Designing a minibinder against a ribonuclease P protein

The target was the protein component of ribonuclease P, the enzyme that trims precursor tRNAs, from an Oscillospiraceae bacterium. Its site spanned a helix, neighboring strands and loops, with aromatic side chains set among lysines and arginines.

Target sequence: MKNTVSIKENREFSYLYRRGKFISSDCLIIYFRANRFNKNRLGITVSKKVGKAVIRNRVRRRIKESYREVESMLPLSYDFVIVARSSASLADYKKILSALKYLFKKAGLLSYEKNTDRDN

Starting binder, 94 residues: SRRRHIERLANVTFQFMKYVEDDVENLNPSKARKVLSSFVSEEKKSEDGEEIRDELEEFAETMEEKIDEVESGEMSGKEFYIHVSHQYDLVLDQ

Predicted starting complex, target first:
């Protein structure tokens, strides 16, 4: 990731759960808030109820790769925590990517698609 | 003990989650605040309630912030239920 570093500390996750804005879809939640840095920060949470370690690691990888694909369409200086819901265990990469794009668009943070219909 | 502290916080979170689930279609912010305050106060008064005071206050603050969003129309009752359910999951994952 070029513009994003990982959130590592539990207190930073907790802060975002408390103070961040909340948007959800059927398989993902995003908590987000502006930060004071010149970069984005990303945390990913996959609850034990989603499945065993193999399943949770697969879901985490799909979320991380989906974020990497949309990163260039996001503003800088935001903290994100993406939470997998139970249904994420059944979602393929295409579903996870679509859900993540939807959530960022609903948050007003996805700028890429505003003018696509003028060129085609 | 830490396990007992986790169980107590989980019980408070679960009770509030069930309240929210029951009223999810017509969640009333004023009533939700009163119910939240009642559950937190009861747990603070219980034997050894002081031991989890900080956790109970953090829980209450987290819920109040989102109840404010329900009142303003930024969050639906269904979204609030999802948030509460996620907080319960976090407690259980301790």

The binder's third helix lay against target Arg18, Arg19 and Gly20, while its fourth crossed Phe22, Tyr31 and Tyr17 and reached Lys48 and Lys49. All structures and binding effects described here were computed, not measured. Each design was compared with the template, meaning the best binder up to that point.

K66R ranked worse than the starting binder. In the third helix, Lys66 had hydrogen-bonded to the target backbone at Arg18 and Gly20, whereas arginine reached Tyr17 and Gly20. Both side chains suit backbone carbonyls, so the contacts did not clearly explain the loss.

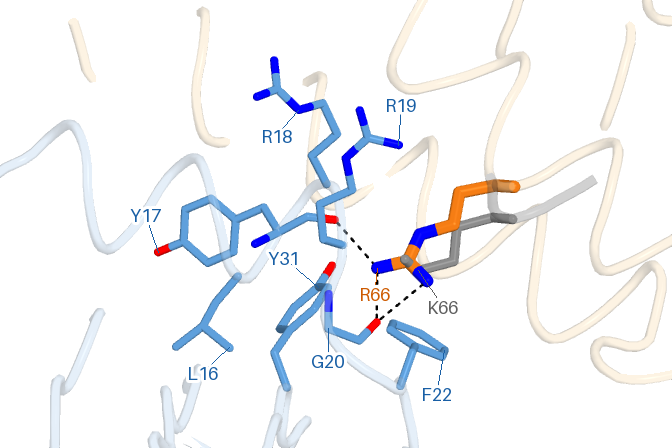
K66R near target Tyr17, Arg18 and Gly20, with the old side chain gray, the new one orange and target residues blue. The close-ups each come from a single predicted structure, whose polar contacts are dashed; the text follows the consensus of the predictions, so the two can differ.

K66R with Q87H was predicted to destabilize the complex greatly, leaving no reliable pose. Binder Gln87, in the fourth helix, had only grazed target Tyr17 and Tyr31. Since K66R alone cost less, the histidine ring probably fitted poorly there, at least alongside Arg66.

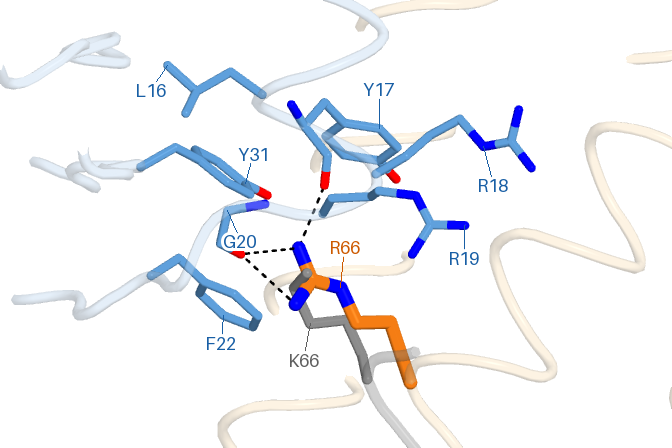
K66R beside target Tyr17, Arg18, Gly20 and Tyr31.

K66R with H83Y gave a large predicted gain. Binder His83 had packed against target Phe22 and Tyr31 and hydrogen-bonded to Tyr31. Tyrosine kept the packing and bonded instead to the Tyr17 backbone, while Arg66 bonded to the Gly20 backbone. Because K66R alone had ranked worse, the gain pointed to the tyrosine and the longer reach of its hydroxyl. Both substitutions entered the template.

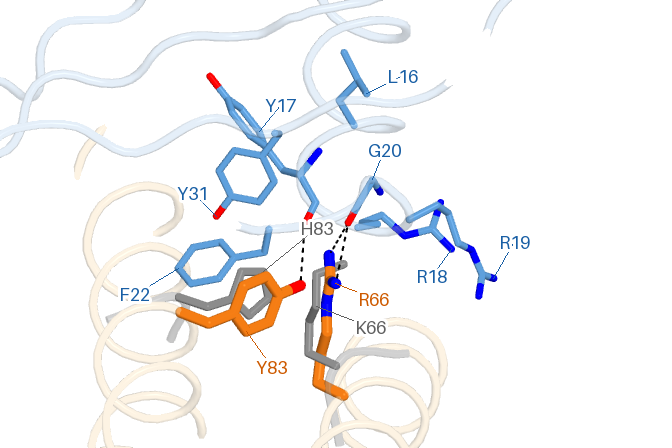
K66R and H83Y among target Tyr17, Gly20, Phe22 and Tyr31.

R66E with L90V ranked far worse, and its binding position was uncertain. Glutamate could not donate the hydrogen bond that Arg66 had made to the target's Gly20 backbone. Valine shortened the fourth-helix side chain that had rested on target Tyr17. Either could have contributed.

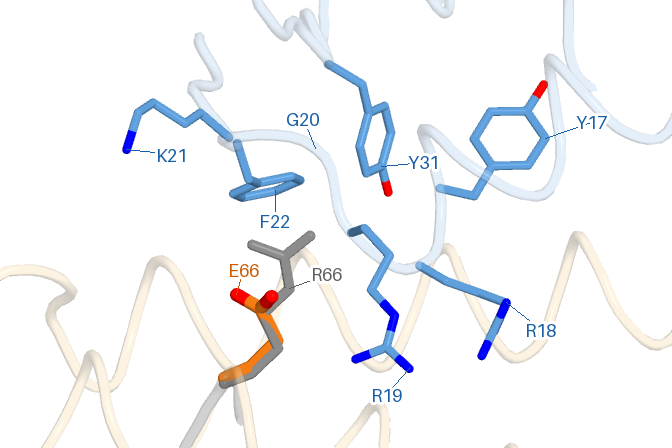
R66E laid onto the earlier pose, near target Arg18, Arg19 and Gly20.

S85D was predicted to stabilize the complex. The binder's Ser85, in the fourth helix, had scarcely met target Lys49, but aspartate formed a salt bridge with it. Pairing a negative charge with that lysine likely explained the gain, and Asp85 joined the template.

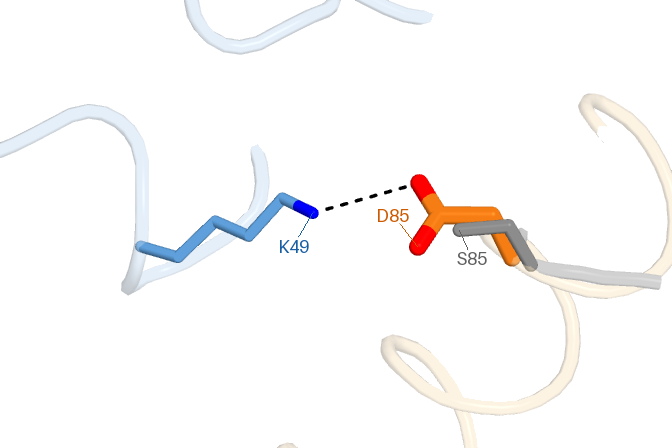
S85D next to target Lys49.

T62V with I82L brought a large predicted loss. Binder Val62 packed against target Arg18 as threonine had. In the fourth helix, Leu82 kept the isoleucine's contacts with target Phe22 and Arg85 but lost Ser24 and Ile29. Further along, binder Asp93 gave up its hydrogen bonds to Ser47 and Lys48. The cost could not be assigned to either substitution.

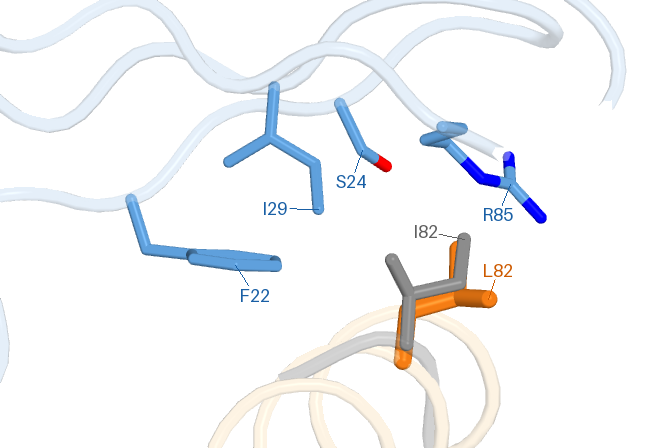
I82L facing target Phe22, Ser24, Ile29 and Arg85.

E65F with I82P ranked better. Phe65, in the third helix, gave up the glutamate's salt bridge with target Arg19 but still packed against it, as aromatic rings often do with arginine. Pro82 touched only Phe22, so broad contact at this position was evidently not required. Elsewhere, binder Arg66 gained packing against Arg19, Glu74 a salt bridge with Lys21, and Glu79 a hydrogen bond to the Ser24 backbone. Proline usually strains a helix, but the pair may have seated the binder better, and both were carried forward.

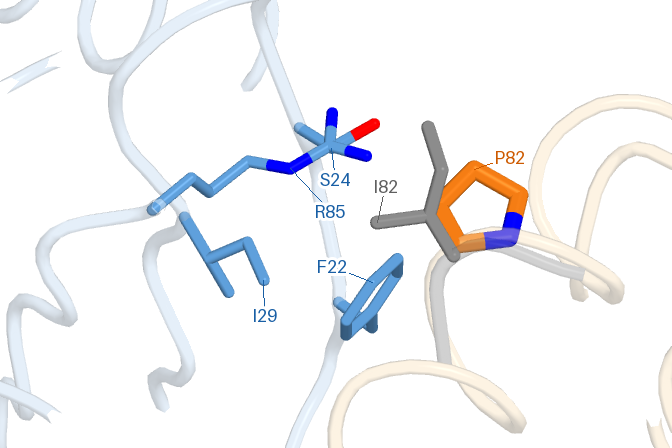
I82P facing target Phe22, Ser24, Ile29 and Arg85.

D85E with L90M left the ranking essentially unchanged. The binder's longer Glu85 kept the salt bridge with target Lys49 and also reached the target's Arg85, while Met90 packed against Tyr17 as leucine had. Binder Gln87 lost a hydrogen bond to the Tyr17 backbone, perhaps offsetting any benefit. The template stayed as it was.

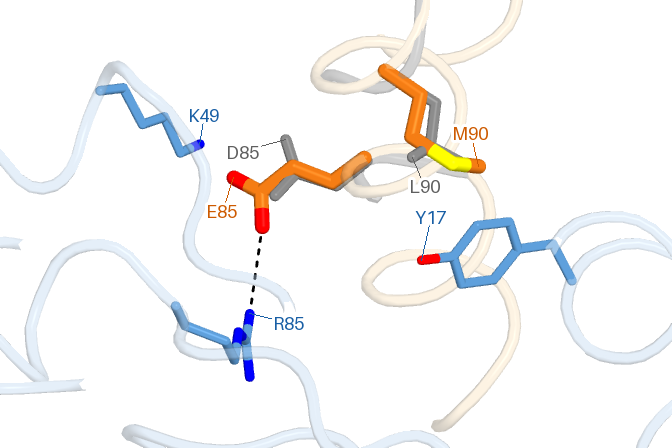
D85E and L90M with target Tyr17, Lys49 and Arg85.

F65W with R66Y was predicted to destabilize the complex severely, and no dependable pose emerged. Both original side chains had packed against target Arg19, and Arg66 had also bonded to the backbone at Arg18 and Gly20. Adjacent bulky rings may have crowded this spot while sacrificing those bonds.

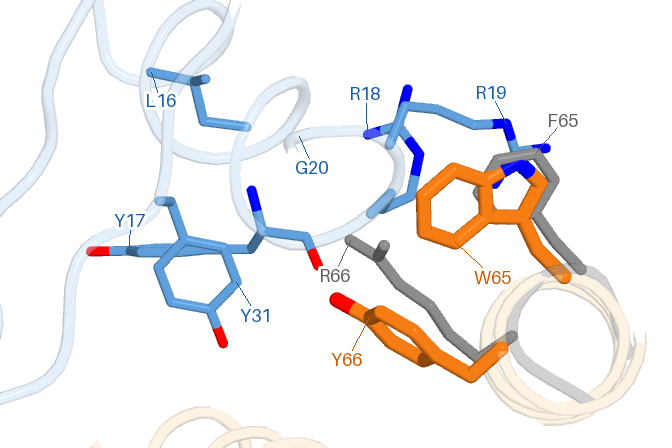
F65W and R66Y laid onto the earlier pose, near target Arg18, Arg19 and Gly20.

E74D with E79F ranked far worse. Glu74, in a binder loop, had paired with target Lys21. Glu79, in the fourth helix, had packed against Phe22, hydrogen-bonded to Ser24 and formed a salt bridge with Lys106. The binder shifted, and neither replacement held a lasting contact. Aspartate may have been too short, and phenylalanine lacked the carboxylate for those polar partners.

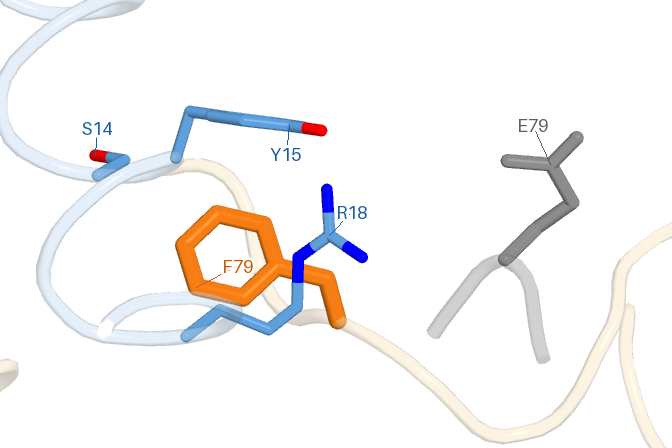
E79F near target Ser14, Tyr15 and Arg18, with the old binder laid onto the new pose.

F65W alone produced a predicted loss. Tryptophan still packed against target Arg19, but binder Glu74 lost its salt bridge with Lys21, suggesting that the larger ring disturbed the nearby fit. The milder result implied that R66Y had added to the earlier pair's cost.

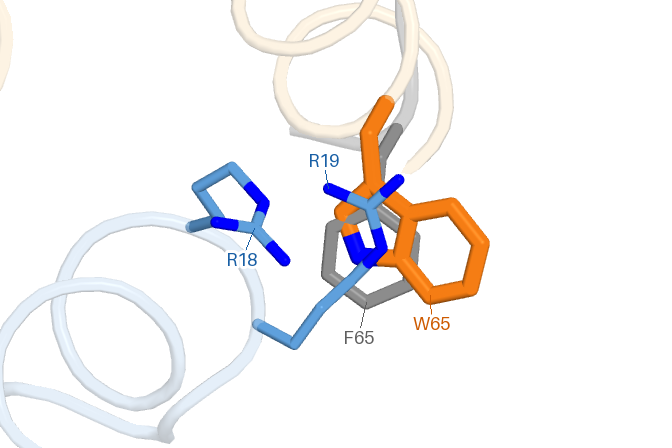
F65W beside target Arg18 and Arg19.

R66I with Y83M led to a large predicted loss, without a trustworthy pose. Neither new side chain could reproduce the bonds to the target backbone, from Arg66 to Arg18 and Gly20 and from Tyr83 to Tyr17. Methionine also removed the ring that had lain against Phe22 and Tyr31.

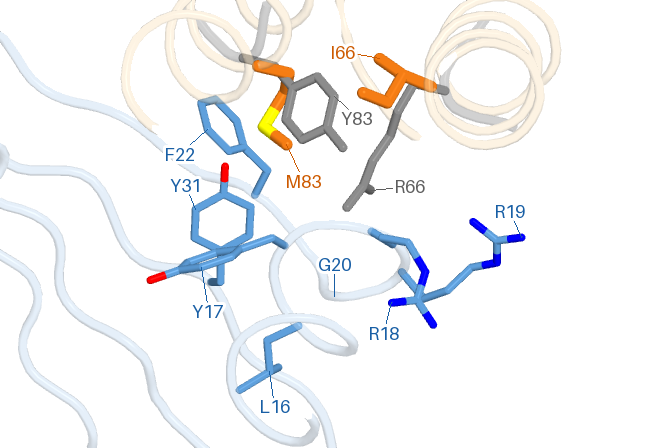
R66I and Y83M laid onto the earlier pose, near target Tyr17, Gly20, Phe22 and Tyr31.

E79M with L90A ranked much worse. The binder moved, with Met79 keeping none of the glutamate's contacts at target Phe22, Ser24 and Lys106, and Ala90 no longer resting on Tyr17. Binder Glu74, Pro82 and Asp93 also lost contacts. Removing anchors from both ends of the fourth helix may have let it slide.

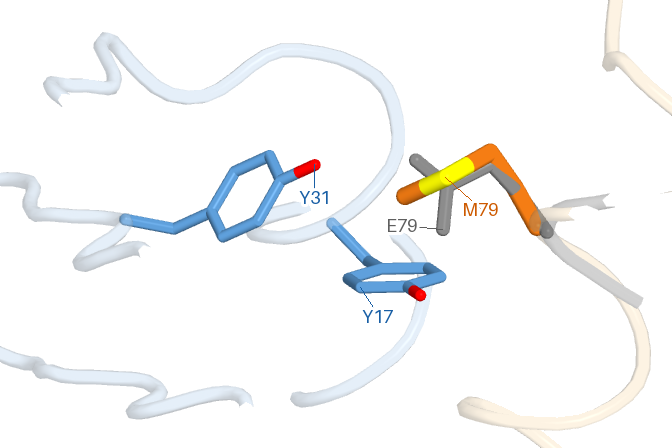
E79M near target Tyr17 and Tyr31, with the old binder laid onto the new pose.

E61K with E74L was predicted to destabilize the complex. In the third helix, Glu61 had only brushed target Arg19, and lysine made no stable contact. Leu74 gave up the salt bridge with Lys21, and binder Glu79 lost its hold on Phe22 and Ser24, although new packing appeared elsewhere. Both substitutions removed negative charge, probably a disadvantage against so basic a surface.

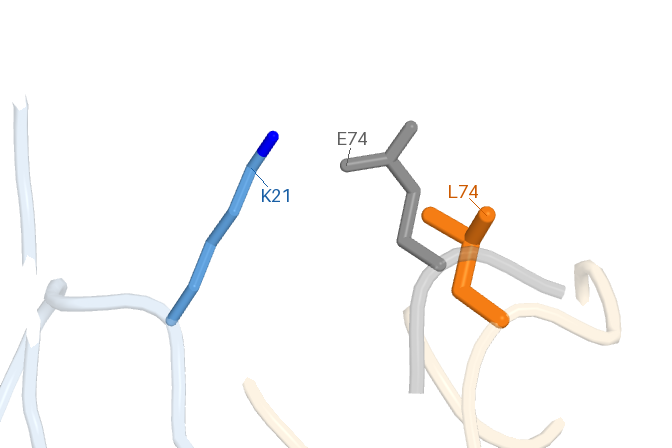
E74L near target Lys21.

E61R with Y83M ranked far worse, and the binder could not be placed with confidence. Arg61 put a positive charge near target Arg19, while Met83 lacked the tyrosine's ring and its hydroxyl for the Tyr17 backbone. Both designs containing Met83 fared badly, though neither isolated it.

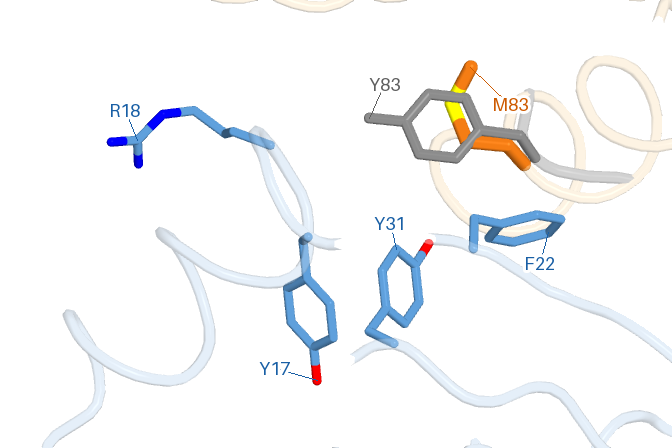
Y83M laid onto the earlier pose, among target Tyr17, Phe22 and Tyr31.

R66I alone caused a large predicted loss and left the pose unresolved. A short, branched hydrocarbon could not replace the arginine's hydrogen bonds to the target backbone at Arg18 and Gly20. This substitution was therefore enough to account for the result of its earlier pairing with Y83M.

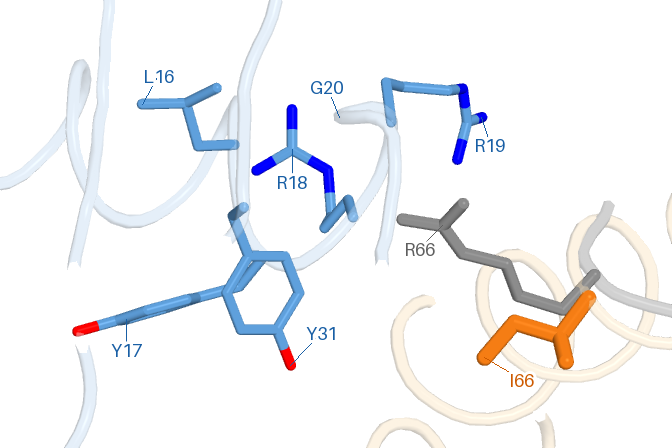
R66I laid onto the earlier pose, near target Arg18, Arg19 and Gly20.

The best design overall carried E65F, K66R, I82P, H83Y and S85D. It ranked far better than the starting binder, with a confidently predicted interface.

Final binder: SRRRHIERLANVTFQFMKYVEDDVENLNPSKARKVLSSFVSEEKKSEDGEEIRDELEEFAETMEFRIDEVESGEMSGKEFYPYVDHQYDLVLDQ

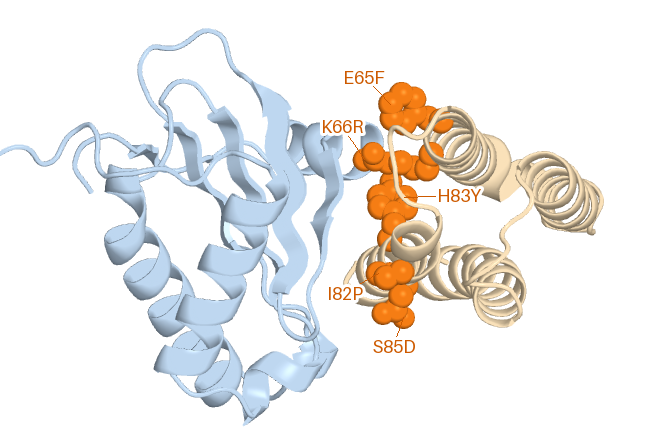
The final complex, with the target pale blue, the binder pale orange and side chains that differ from the start as orange spheres.

For this target, the predictions favored an aromatic core with hydrogen bonds to exposed backbone. Binder Tyr83 covered target Phe22 and Tyr31 while bonding to Tyr17, supported by His86, Gln87 and a sizable nonpolar side chain at 90. Position 66 called for a long, positive hydrogen-bond donor directed at the Arg18 and Gly20 backbone. Phe65, against Arg19, and Pro82, against Phe22, were favored as a pair.

Around that core, the predictions favored acids facing the target's basic residues: Glu74 for Lys21, Glu79 for Lys106 and Ser24, and an acid at 85 for Lys49, with Glu58, Asp89 and Asp93 retained throughout. They argued against isoleucine at 66 and tryptophan at 65. On the less direct evidence of paired substitutions, they also disfavored glutamate or tyrosine at 66, histidine at 87, methionine at 83, small residues at 90, positive charge at 61, and replacing the glutamates at 74 and 79.